# Substitutions in a minibinder against an RNA-binding protein from Bacilli

The target was an RNA-binding protein from Bacilli, or possibly one domain of it.

Target sequence: MIETYWKDFCQKNNLDLPIPEAWMFGDGTKEMGDELSALVLEGKKTATCSAHRLYEVRNEAIPKKGQYDIILNGDNEPVAIIQIESLELIKMDEVTPEFAAKEGEGDLSYDYWYRVHEEFFTNEFASLNLSFSTDEMLVCEIFQVIYQ

Starting binder: NKRAARRMYPYYEYKLPKYEKTDPEVAERVRRFLSLDPSSDEGVEAFEELARLARKKGYPSASMKVPYEPD

Folding the sequences together gives this model.
Amino acid sequence: MIETYWKDFCQKNNLDLPIPEAWMFGDGTKEMGDELSALVLEGKKTATCSAHRLYEVRNEAIPKKGQYDIILNGDNEPVAIIQIESLELIKMDEVTPEFAAKEGEGDLSYDYWYRVHEEFFTNEFASLNLSFSTDEMLVCEIFQVIYQ
Amino acid sequence: NKRAARRMYPYYEYKLPKYEKTDPEVAERVRRFLSLDPSSDEGVEAFEELARLARKKGYPSASMKVPYEPD
């Protein structure tokens, strides 16, 4: 299913590229995965962020501008291919309200985004025996849907 | 999802003492999840029930990237 979806995209665009990572946005539940993938398809979610230091801790490569990703819904079905338009390292305290709104979560407000992310990252770091502060760097990605 | 369950296992392990003080219903679900292998079908099911409860109660959840994990 995922492999066929990628091959169909490549064939239609006369490309021969290795299959990228496939994943869903959310908390791991079907409900949130369906909700966030729908926001991506509607053009309401065009950004995501993650804590830069945890890429290092987990020995994972940071995504790159131009990278493809396959977006799954909550049933692990491919629904979109996105491409990273920009990727910047930004201190959490310096994330803009415009970026926060592009994440498409909650009421889209900066205050909601900040509260949710500060609490989540604080607990995530603590669970790994690390200390989070709001001057930590976030990997801030803006992306576009290139195939549905 | 197994990847989400595995990633969140230490998160909830860290959070459990706070929930035991503030929200016994959530604490019970955390204890059930932590008693299971997060890579097992039962562990994943427990994680998903916990996540739904947490979201219903308004606890924060950031948008993670949850990798596909083939069976």

All structures and effects were computed, and none was measured in an experiment.

## The binder's loop and strand

The first mutant carried A62→P, in a binder loop where alanine rested against the target's F120. The substitution was predicted to be beneficial, and this mutant became the template, the design on which further changes were made. Proline kept F120 and also reached the target's V116. Its ring probably covered more of this nonpolar helix face, and may have stiffened the loop too.

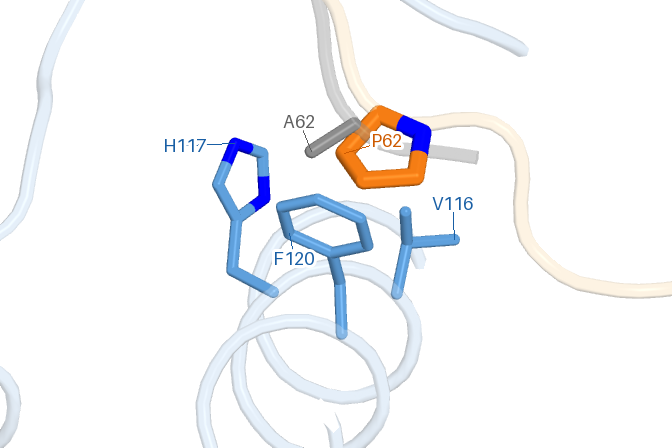
A62→P with target V116, H117 and F120, showing the old side chain in gray, the new one in orange and target residues in blue. These views use one predicted model apiece and draw its polar contacts as dashes; a bond that most other predictions lack is treated as absent in the text.

M64→L fell in the adjoining strand, where methionine touched the target's D27 and made a backbone hydrogen bond with its G26. The mutant came out behind in the prediction and was set aside. Leucine preserved the hydrogen bond but lost D27, which suggested that a shorter, branched side chain could not follow the surface as flexible methionine did.

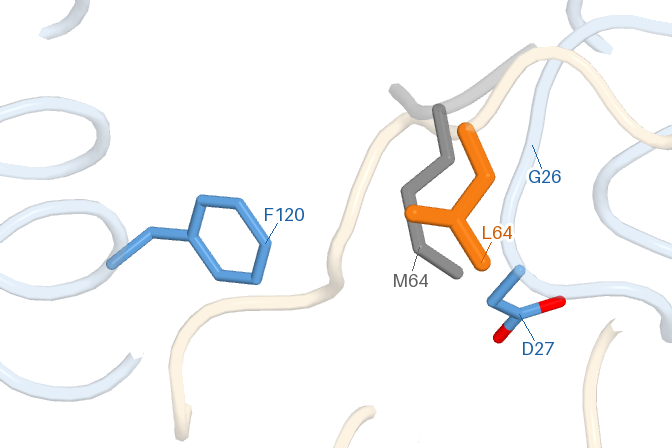
M64→L beside target G26, D27 and F120.

## The binder's first and third helices

In the first helix, Y11→Q replaced a tyrosine that lay across the target's F120, N123 and E124 and hydrogen-bonded to N123. This was computed to be strongly unfavorable, so tyrosine stayed. Glutamine still met N123 and E124, but lost F120 and the hydrogen bond. The binder's R7, M8 and Y14 also let go of the target's R58, F120 and S127, respectively. The aromatic ring apparently helped seat this whole stretch of helix.

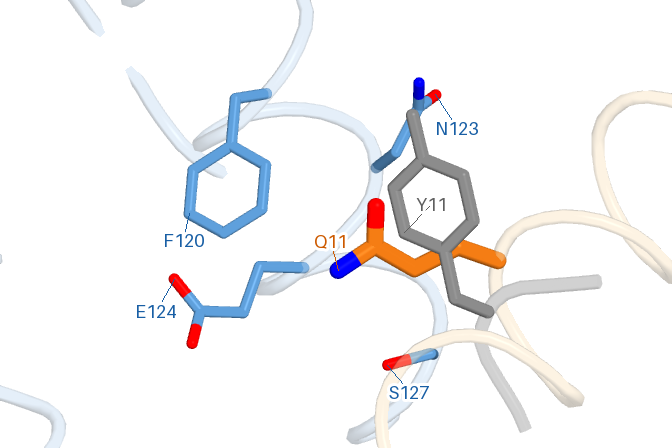
Y11→Q with target F120, N123, E124 and S127.

R55→K changed an arginine in the third helix that leaned on the target's M32 and formed a salt bridge with its E35. The prediction put this mutant far behind the template. Lysine kept the salt bridge but left M32, and the binder's S63 lost its hydrogen bond to the backbone of target G26. Positive charge alone seemed insufficient, perhaps because lysine lacks arginine's reach and broad, flat tip.

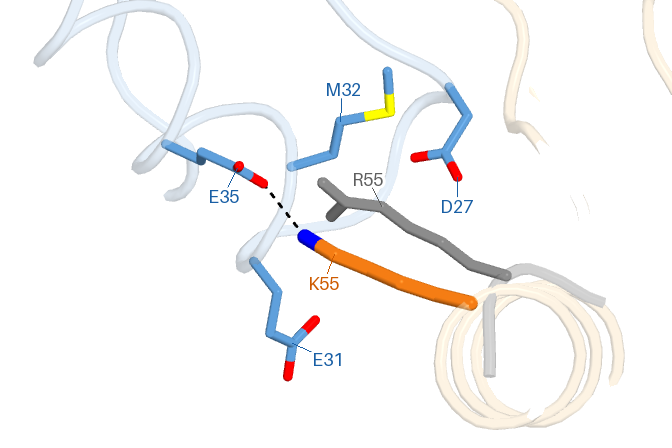
R55→K among target D27, E31, M32 and E35.

Back in the first helix, K15→L replaced a lysine lying against the target's N123. The change was computed to be favorable and joined P62 in the template. Leucine touched the same residue, while the binder's Y14 lost its contact with N123, so the contacts offered no clear explanation. Leucine's strong helical preference, or the lower cost of covering an uncharged side chain, may have helped.

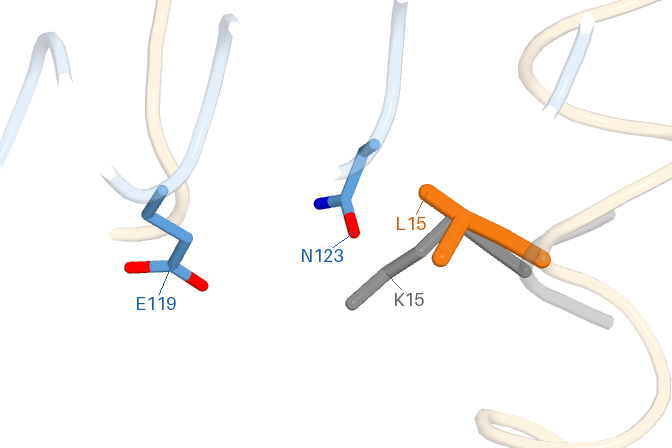
K15→L near target E119 and N123.

## The end of the binder's strand

P67→R altered a proline that only grazed the target's A22 and W23. It was predicted to be neutral and was not kept. Arginine lay against W23 and formed salt bridges with the target's E21 and E60, while the binder's R7 switched from E60 to the target's E124. Exposed salt bridges often yield little because water already solvates the charges well, which may have applied here.

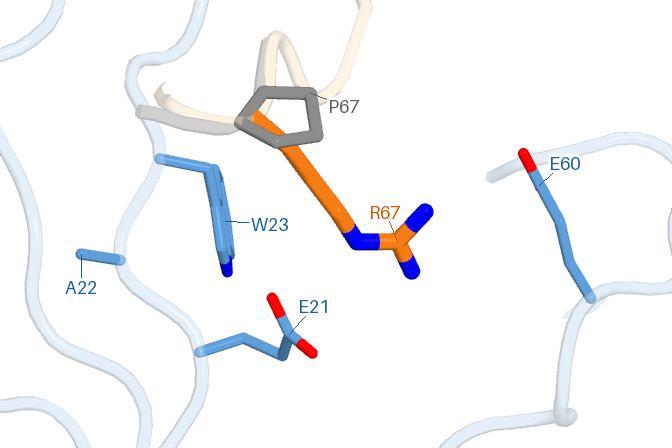
P67→R with target E21, A22, W23 and E60.

Next door, Y68→N replaced a tyrosine nestled among the target's I2, A22, L72 and N76, with a backbone hydrogen bond to A22. The substitution was predicted to be deleterious, and the template kept tyrosine. Asparagine held the backbone bond, but its packing shrank to L72. A small polar amide was probably a poor cover for this largely nonpolar patch.

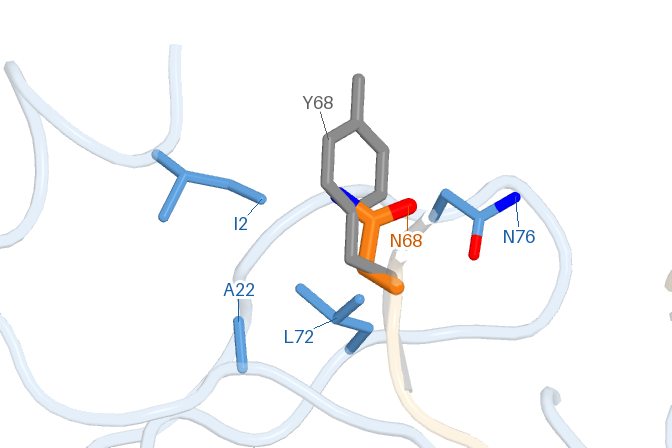
Y68→N among target I2, A22, L72 and N76.

## Along the binder's first helix

Near the amino terminus, A4→P changed an alanine in faint contact with the target's D27 and G28. The mutant came out level in the prediction, leaving the template as it was. Proline settled against G28, but the binder's N1 lost its own contact there, so the gain and loss may have cancelled.

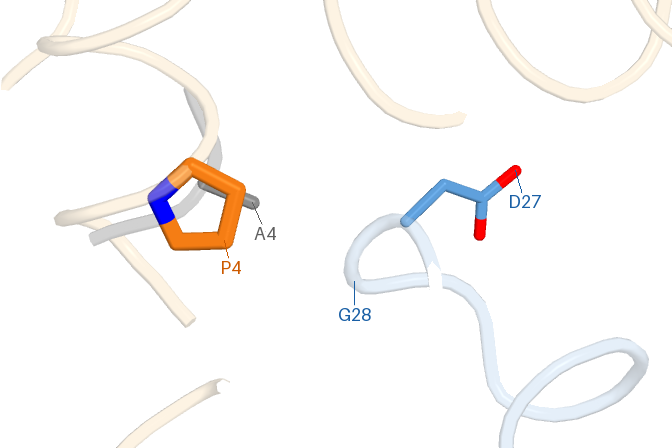
A4→P next to target D27 and G28.

L15→M revisited the binder position facing the target's N123. The computed effect was negligible, and leucine remained. Methionine also touched N123, and the binder's Y14 regained its contact with that residue. The position seemed to prefer a nonpolar, helix-friendly side chain to lysine without demanding an exact shape.

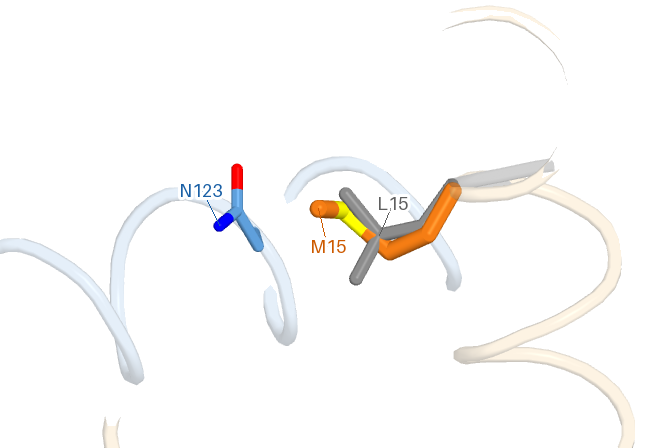
L15→M facing target N123.

R3→S replaced an arginine that had no lasting contact with the target. This mutant came out ahead in the prediction, so the template now held S3, L15 and P62. Serine had no steady partner either, but the binder's N1 gained a backbone hydrogen bond with target G28, and the binder's R7 moved its salt bridge from target E60 to E124. The benefit was presumably indirect, perhaps through a shift in how the start of the helix sat.

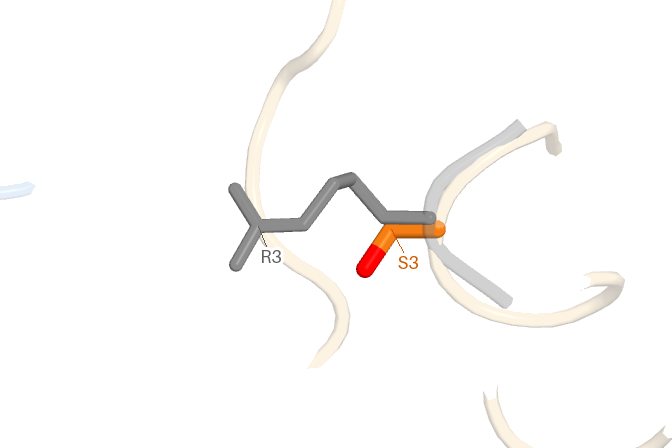
R3→S, with no target residue close enough to be drawn.

## Around the target's glutamates

R55→I put a branched hydrocarbon in place of the arginine that engaged the target's M32 and E35. It was computed to be unfavorable and was dropped. Isoleucine lost both partners and merely brushed the target's D27. The binder's N1 also lost its bond to target G28, and its P60 and P62 parted from target V116 and H117, respectively. Isoleucine probably lacked both the reach and the charge, although the contacts did not explain why lysine had cost more on an earlier template.

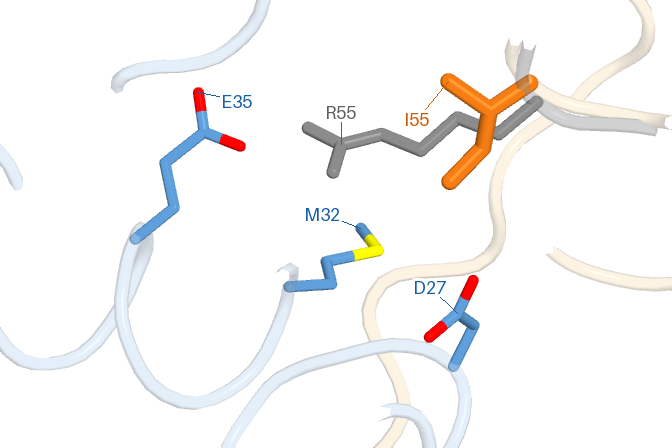
R55→I with target D27, M32 and E35.

P67→R was then made on the updated template, where proline still skimmed the target's A22 and W23. Again the prediction was neutral, and proline stayed. Arginine paired with the target's E21 and E60, this time without settling on W23, which supported the idea that these charge pairs added little.

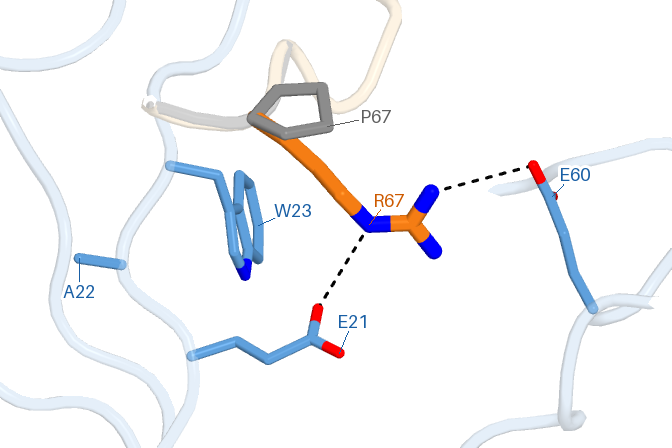
P67→R on the updated template, beside target E21, A22, W23 and E60.

## The faces of the binder's helices

Y14→H exchanged the ring that lay on the target's A126 and S127. The mutant was computed to be about even with the template and was not adopted. Histidine kept both contacts, while the binder's R7 returned from target E124 to E60. A smaller ring seemed sufficient at this end of the target helix.

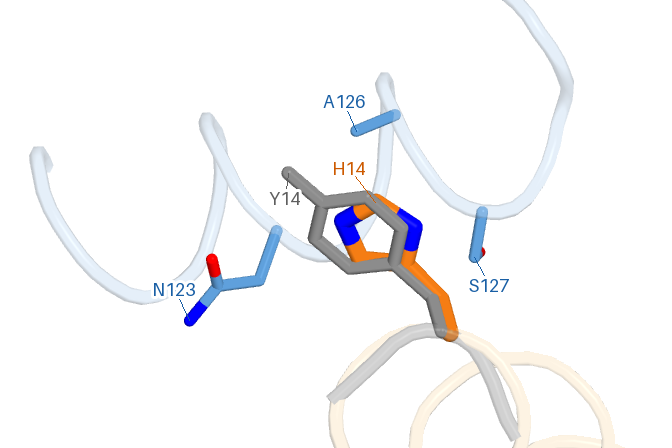
Y14→H with target N123, A126 and S127.

In the third helix, F47→H changed a phenylalanine at the fringe of the target's D27 and G28. It made no appreciable difference in the prediction, and F47 was retained. Histidine just grazed D27, and the binder's N1, P60 and P62 lost the same contacts as with R55→I. Their loss was tolerated here, suggesting that the isoleucine penalty arose mainly at position 55 itself.

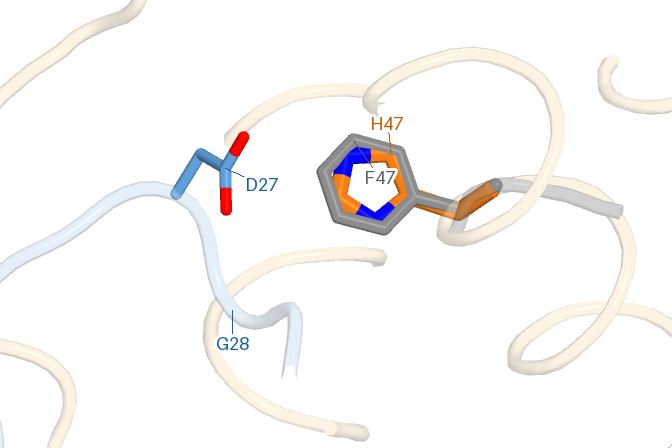
F47→H near target D27 and G28.

R55→M placed a long, uncharged side chain where arginine met the target's M32 and E35. The predicted effect was deleterious, so arginine remained. Methionine held M32 but could form no salt bridge. Elsewhere, the binder's M64 lost contact with target F120, and its R7 switched from target E124 to E60. Taken with lysine and isoleucine, this implied that the site needed packing and charge together.

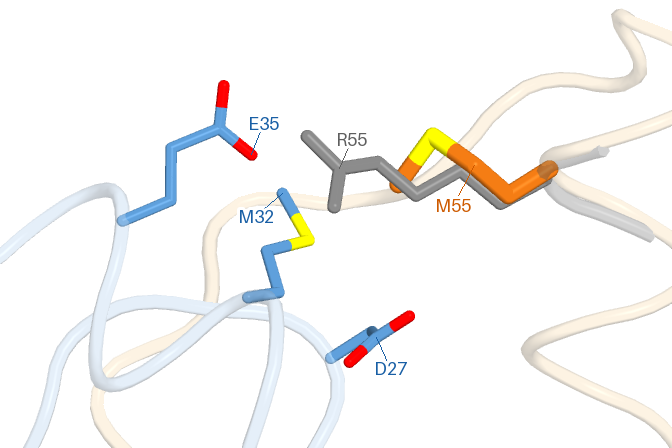
R55→M beside target D27, M32 and E35.

K18→R changed a first-helix lysine with no persistent partner on the target. It was predicted to be neutral and was not carried forward. Arginine reached the target's N123 with a hydrogen bond, but ordering a long, mobile side chain may have cost as much as the bond returned.

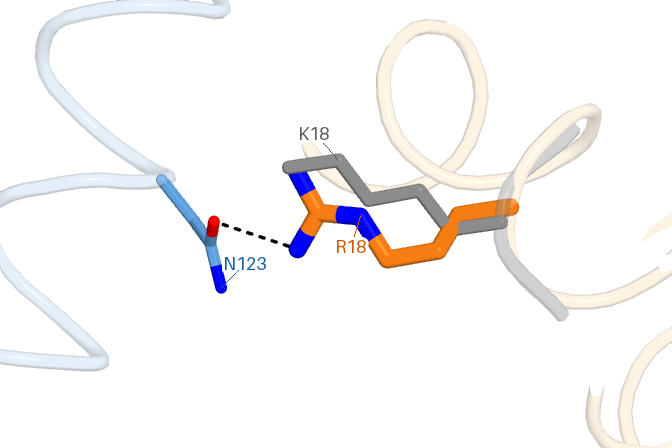
K18→R with target N123.

## The strand pairing and the interface rim

V66→F enlarged a strand residue that touched the target's M24 and G28 and shared a backbone hydrogen bond with M24. The mutant came out even in the prediction, and valine stayed. Phenylalanine kept the bond but lay along the target's G26, D27 and G28, giving up the packing against M24. The binder's F47 gained G28, while its S63 and M64 lost target F25 and D27, respectively. The larger ring seemed only to redistribute contact.

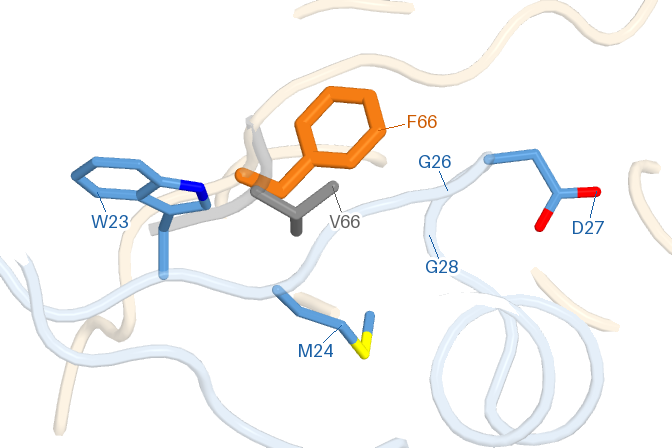
V66→F with target W23, M24, G26, D27 and G28.

P10→T replaced a first-helix proline that scarcely reached the target's S127. The change was computed to be neutral, and the template stood. Threonine made only glancing contact with target S127 and L128, so the position was probably too peripheral for this exchange to matter.

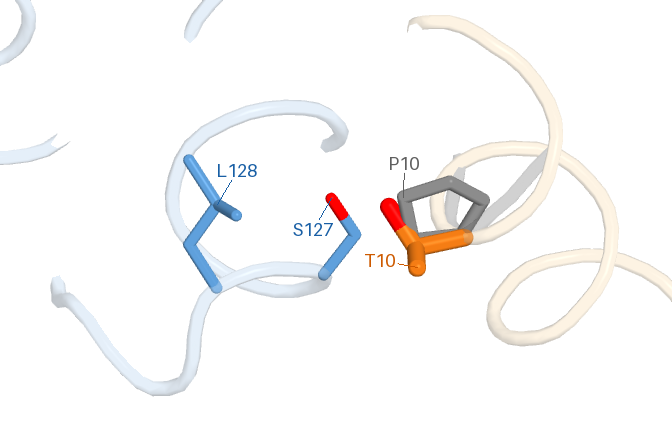
P10→T near target S127 and L128.

## The whole interface

The best design overall was R3→S/K15→L/A62→P. It came out far ahead of the starting binder in the prediction, and its interface was modelled with confidence.

Final binder: NKSAARRMYPYYEYLLPKYEKTDPEVAERVRRFLSLDPSSDEGVEAFEELARLARKKGYPSPSMKVPYEPD

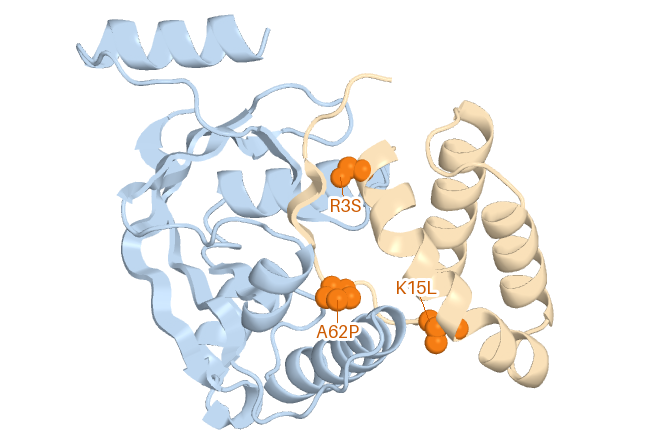
The final complex, with the target in pale blue, the binder in pale orange and the side chains of R3→S/K15→L/A62→P as orange spheres.

The predictions favored a binder that paired its backbone with the target's G26, M24 and A22 through positions 64, 66 and 68, and covered the target helix around F120. On the binder, they favored an aromatic, hydrogen-bonding tyrosine at 11, proline at 62, flexible methionine at 64 and a large ring at 68. Position 55 did best with arginine, which engaged both M32 and E35 of the target. Nonpolar leucine or methionine suited position 15, and serine was preferred to arginine at 3.

The predictions argued against polar amides at binder positions 11 and 68, leucine at 64, and any replacement at 55 that gave up either packing or charge. Added polar contacts from 18 or 67 brought no computed gain, nor did the substitutions tried at 4, 10, 14, 47 and 66.